# Side-chain choices in a minibinder against a bacterial thioesterase

The target is a bacterial thioesterase: MANETATYRGWKKLPDNRLGHALFSVGMIARVPYFGTVVPNVVRLEPGLCEVTAPKWFGIHNHLGTFHAIAACNLAEVAMGMLSEATVPTSHRWIPKAMNVQYLAKAESGLRAVAKLERIPDFAAVTEGTEMVVPISIYDKHGVEVVHADITTWVTPK

The starting binder has 67 residues: GLEEVAAAFEGLRAAFEAVIEYGKRYLKENGLPDTPEFRQYIADMIRHMTRMISEAAKEYLEEMAKQ

The site is mostly hydrophobic. A helical stretch of the target presents L19, A22, V26, I29 and A30, with the charged R18 at one end and P33, Y34, G36 and T37 at the other. Beside it lie N41, on a strand, and loops that include V39 and P55. The binder lays two helices across this surface, and its E55 and E59 form salt bridges with target R18.

All structures and binding outcomes here are computed predictions, with no measurements behind them. Each variant is built on the best design so far, called the reference, and compared with it.

## 1. Y22→I and H48→L

Binder Y22, in helix 1, rests on target P33 and Y34, while H48, in helix 2, meets target V39 and P55. Predicted affinity decreases, so the starting design remains the reference. The variant has no reliable binding pose. Removing two rings may cost too much contact surface, though neither mutation can be blamed individually.

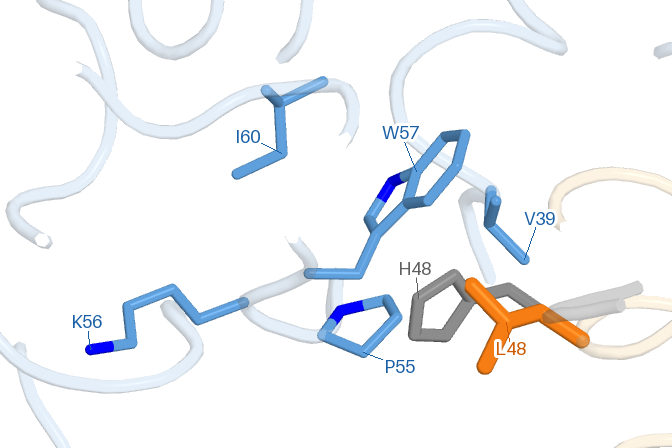
H48→L near target V39, P55 and W57, with the old side chain in gray, the new one in orange and target residues in blue. Dashes in these pictures mark polar contacts in a single prediction; the discussion ignores those that don't recur across predictions.

## 2. V5→I, L12→Y and Q40→Y

In helix 1, V5 grazes target L19 and L12 grazes target V26. Q40, in helix 2, has no consistent partner. This combination ranks lower and is dropped. Its placement on the target is uncertain, so contacts cannot explain the loss. All three side chains grow, which makes crowding one possibility.

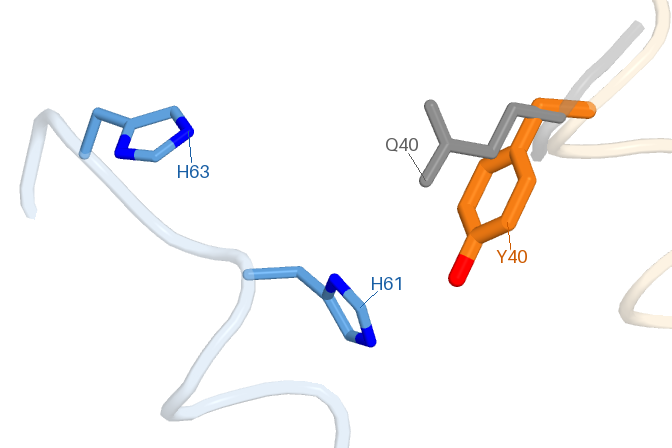
Q40→Y, shown with target H61 and H63.

## 3. L12→E

Binder L12, with its light touch on target V26, now changes alone. The mutation is predicted to be harmful, and leucine stays. No dependable pose emerges, but a charge next to a hydrophobic patch would plausibly lose water without gaining a partner.

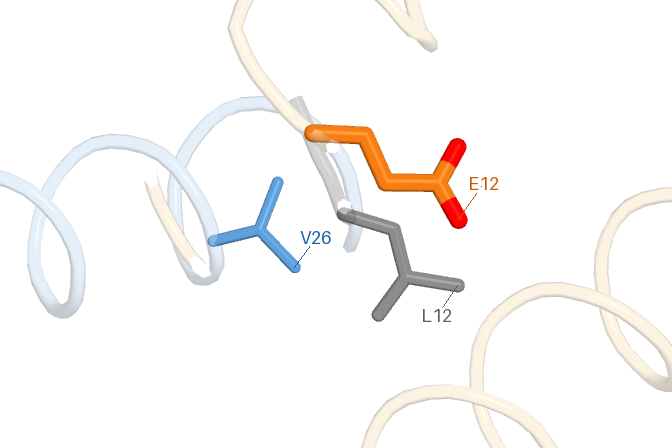
L12→E beside target V26, with the variant laid onto the earlier design's pose.

## 4. Y22→W

The binder tyrosine lying against target P33 and Y34 becomes a larger aromatic residue. Predicted affinity increases, and this variant becomes the reference. W22 sits against target P33. Proline rings pack well on aromatic faces, so the broad indole probably improves that contact even without adding partners.

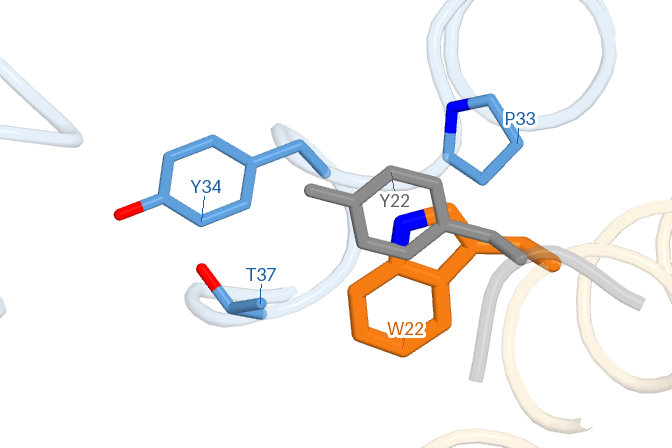
Y22→W with target P33, Y34 and T37.

## 5. A15→L, E37→K and Y60→F

In the reference, binder A15 only brushes target V26 and A30, binder E37 makes no lasting contact, and binder Y60 leans on target L19. The result is a large predicted loss, and none of the mutations is kept.

The binder can no longer be placed with confidence. Leucine may be too large for the space at position 15, but the charge reversal or the missing hydroxyl could also contribute.

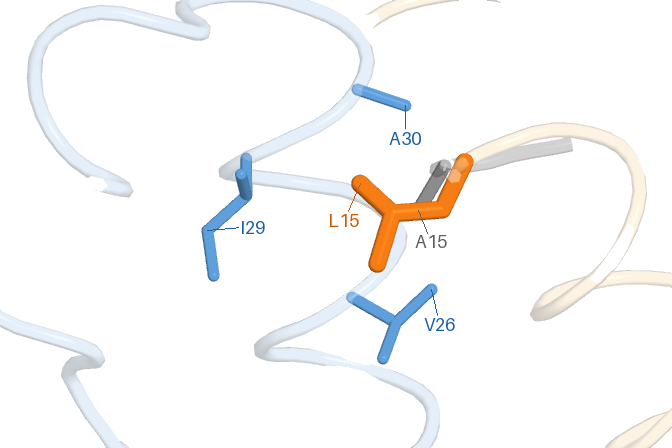
A15→L facing target V26, I29 and A30.

## 6. Y41→V, M45→Y and M52→Y

All three positions are in helix 2. Y41 touches target T37, M45 has no stable partner in this reference, and M52 lies against target V26 and N41. The variant ranks lower and is set aside. Its pose is too uncertain to interpret, although rigid tyrosines may fit poorly where flexible methionines can adapt, and valine has much less reach than tyrosine.

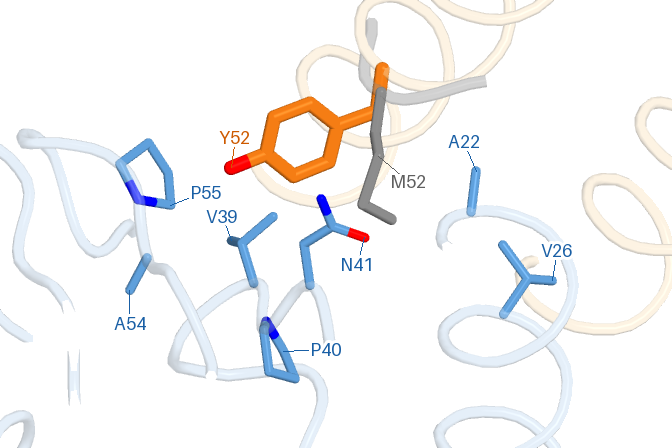
M52→Y among target V26, V39, P40 and N41.

## 7. G11→A, D44→N and I53→V

G11, in helix 1, hardly reaches target L23. In helix 2, D44 has no regular contact and I53 covers target A22 and V26. Together the mutations give a predicted gain, and all three carry forward.

Binder A11 and A8 now both meet target L23, N44 lies against target W57, and V53 retains target V26. Alanine probably steadies the helix while adding a methyl group, and a neutral amide may suit the tryptophan better than a carboxylate does. This variant alone cannot divide the credit.

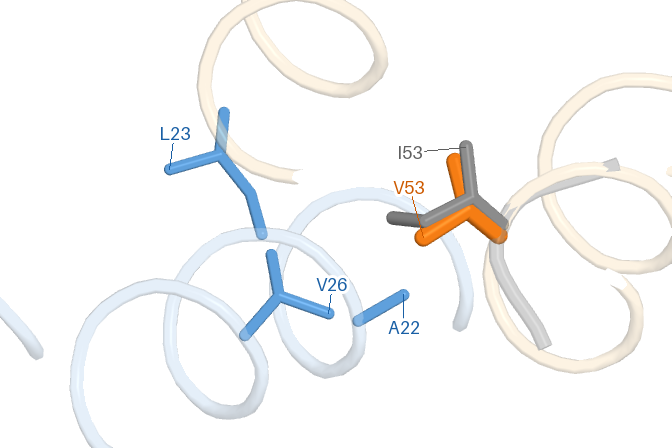
I53→V with target A22, L23 and V26.

## 8. A56→E

Binder A56, in helix 2, nestles against target R18 and L19. Predicted affinity decreases sharply, so alanine is retained.

E56 contacts target R18 and A22 and makes a salt bridge to the arginine. However, binder E55 loses its own bridge to that residue, and V53 leaves target V26. Farther away, binder E37 and N44 pick up target H63 and I60, respectively. The longer, charged side chain seems to shift the binder, exchanging one salt bridge for another at the expense of hydrophobic packing.

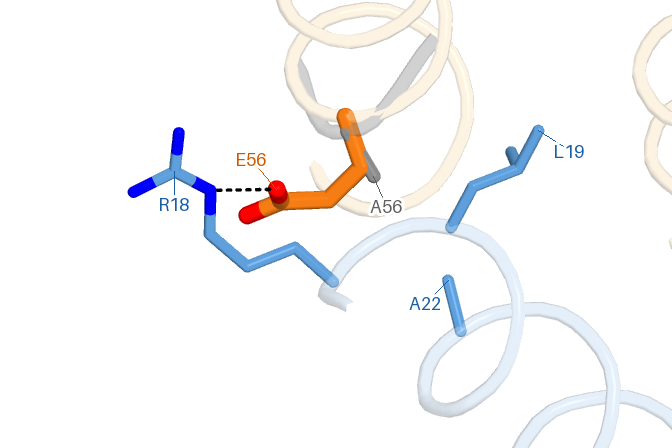
A56→E next to target R18, L19 and A22.

## 9. Y41→H and M45→L

Binder Y41 currently spans target T37, W57 and I60, and M45 covers target G36 and T37. The pair ranks far lower and is discarded. H41 keeps only target I60, while L45 meets target G36 and W57. Neither holds on to target T37, which suggests that the shorter side chains fill this region less well.

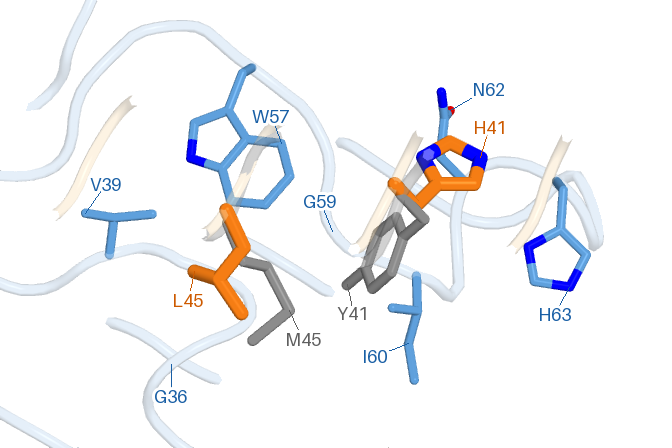
Y41→H and M45→L near target G36, W57 and I60.

## 10. M45→I

The same binder methionine, over target G36 and T37, is replaced on its own. Isoleucine is predicted to be helpful and joins the reference. I45 rests on target T37, and binder A15 gains a contact with target I29. A compact side chain branched near the backbone may fit this surface more snugly and let helix 1 settle closer.

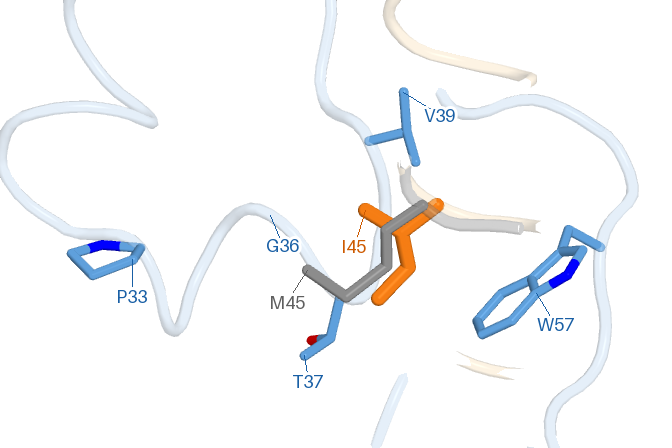
M45→I with target G36, T37, V39 and W57.

## 11. N44→D

Binder N44, which lies against target W57, returns to aspartate. Predicted affinity decreases, and asparagine stays. D44 still touches the tryptophan and is nearly the same size, so the likely cost is partly burying a negative charge. This suggests that D44→N contributes to the gain in variant 7.

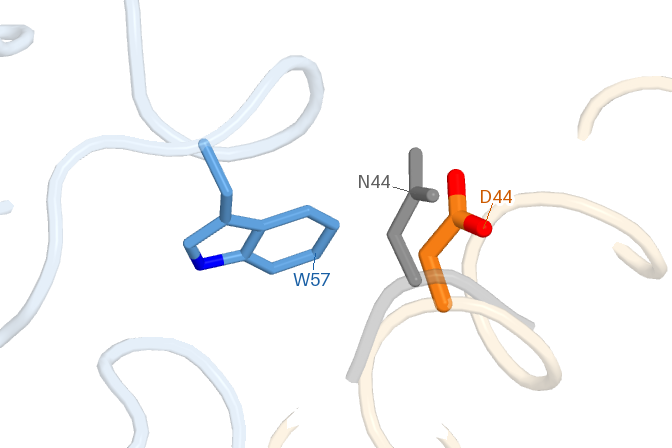
N44→D beside target W57.

## 12. H48→M

Binder H48 sits among target V39, P55 and W57. Predicted affinity is essentially unchanged, and the reference keeps histidine. M48 holds target V39 and P55 but not W57, and binder M52 loses target A22. The position apparently depends more on filling space than on histidine's polar atoms.

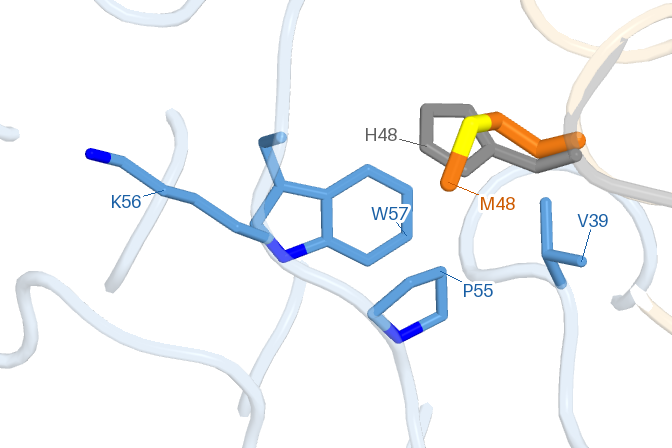
H48→M among target V39, P55, K56 and W57.

## 13. E4→L and F16→S

Both positions belong to helix 1, where E4 skims target L19 and F16 has no persistent target contact. Predicted affinity increases greatly, making this the new reference.

L4 packs against target P15 and L19, while S16 remains without a partner. Binder M52 gives up target A22 and S25. Extending the hydrophobic interface with leucine is the most natural explanation, but neither mutation is tested alone, and serine could affect how the binder's helices sit together.

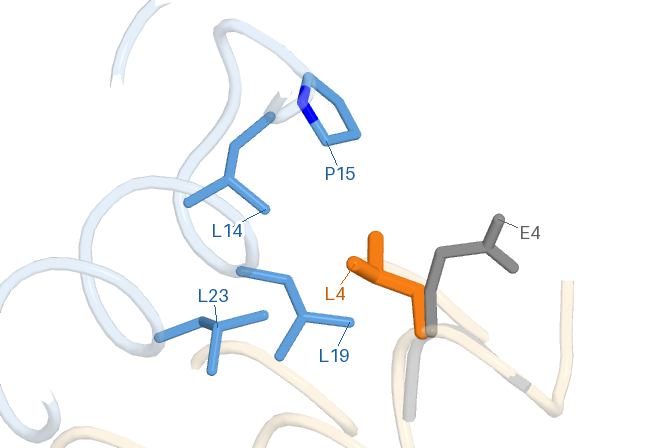
E4→L near target L14, P15, L19 and L23.

## 14. I45→L

Binder I45, now touching target G36, T37 and W57, is exchanged for its isomer. A large predicted loss follows, so isoleucine remains.

L45 touches the same three residues. Elsewhere, binder A18 loses target P33, while binder N44 and M52 gain target F58 and S25, respectively. These changes do not readily explain so large a drop. Since isoleucine also outranks methionine, branching at the β-carbon may be what fits here.

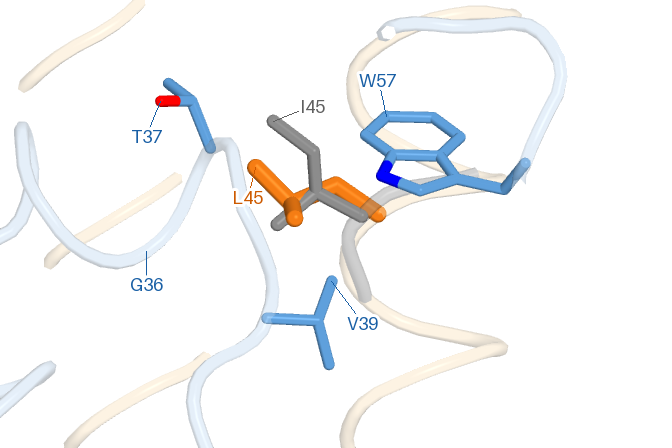
I45→L with target G36, T37, V39 and W57.

## 15. N44→D, R47→K and H48→P

Along helix 2, N44 contacts target W57, R47 has no steady partner, and H48 meets target V39 and W57. The variant ranks lower and is not kept.

D44 only grazes target G59, K47 stays unengaged, and P48 retains just target V39. Binder Y41 also loses target W57, leaving that ring with less cover. Aspartate is already unfavorable alone, and proline probably strains the helix by removing a backbone hydrogen bond.

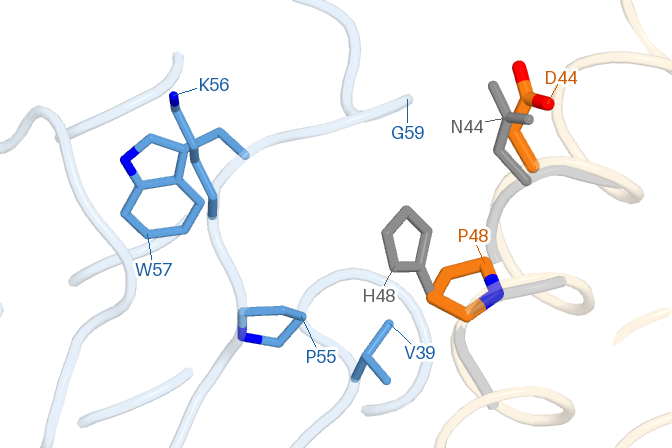
H48→P and N44→D near target V39, W57 and G59.

## 16. A8→L

Binder A8, in helix 1, fits against target L19 and L23. Enlarging it is predicted to be harmful, and the reference stands. L8 keeps both partners and adds target A22, but V53 comes off target V26 and A56 comes off target L19. Leucine probably acts as a wedge, gaining contact locally while lifting helix 2.

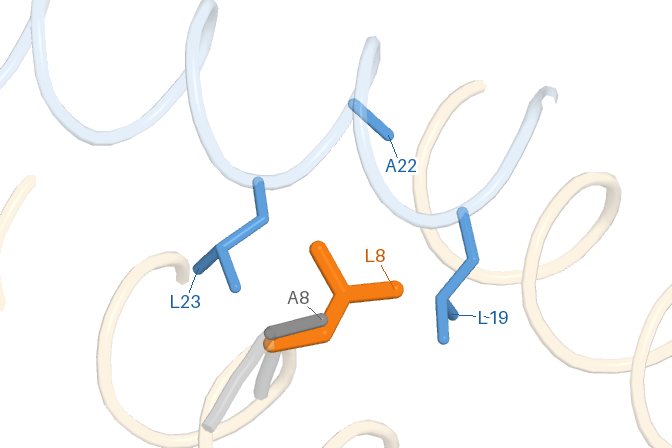
A8→L facing target L19, A22 and L23.

## 17. V5→L, Y41→M and N44→I

Binder V5 lightly touches target L19, Y41 lies on target W57 and G59, and N44 adjoins the same tryptophan. This set ranks far lower and is rejected.

L5 now makes fuller contact with target L19 and I44 still meets target W57, but M41 scarcely reaches that ring. Losing the aromatic side chain at position 41 is a plausible cause, since every variant that replaces it ranks lower. None of them changes it alone, however.

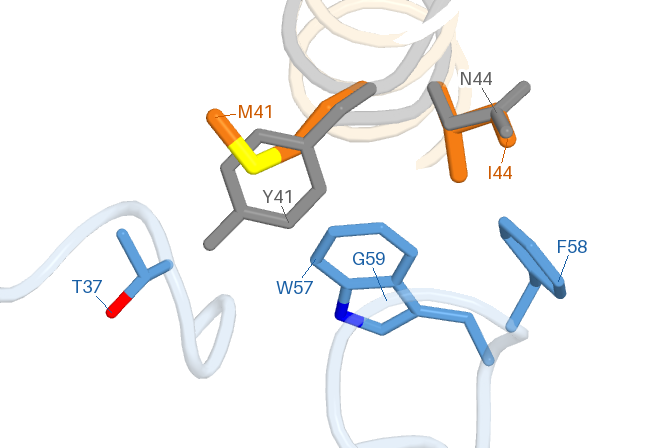
Y41→M and N44→I with target T37, W57, F58 and G59.

## The best design and what the target favors

Variant 13 is the best overall and ranks far higher than the start. It carries E4→L, G11→A, F16→S, Y22→W, D44→N, M45→I and I53→V, and its interface is predicted with confidence.

Its sequence is: GLELVAAAFEALRAASEAVIEWGKRYLKENGLPDTPEFRQYIANIIRHMTRMVSEAAKEYLEEMAKQ

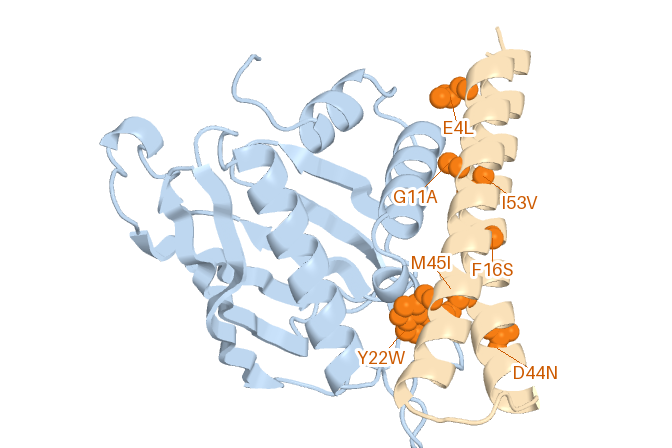
The whole final complex, with the target in pale blue, the binder in pale orange and side chains that differ from the start as orange spheres.

The predictions favor a close-fitting hydrophobic face, with small residues where the binder approaches the target's helical stretch. Alanine is preferred at binder positions 8 and 56, beside target L19, and possibly at 15. Around these, binder L4 and Y60 cover target L19, V53 meets target V26, and M49 meets target I29. Binder E55 and E59 supply the salt bridges to target R18.

At the other end of the site, the predictions favor tryptophan at binder position 22 over target P33, isoleucine at 45 over target G36 and T37, and neutral asparagine at 44 beside target W57. Binder Y41 looks worth keeping, although the evidence for it, as for L4, comes from combined mutations. Position 48 accepts either histidine or methionine.

The predictions argue against acidic side chains at binder positions 12, 44 and 56, and against leucine at 8 or 45. They also disfavor adding a contact or salt bridge when it displaces packing elsewhere along the interface.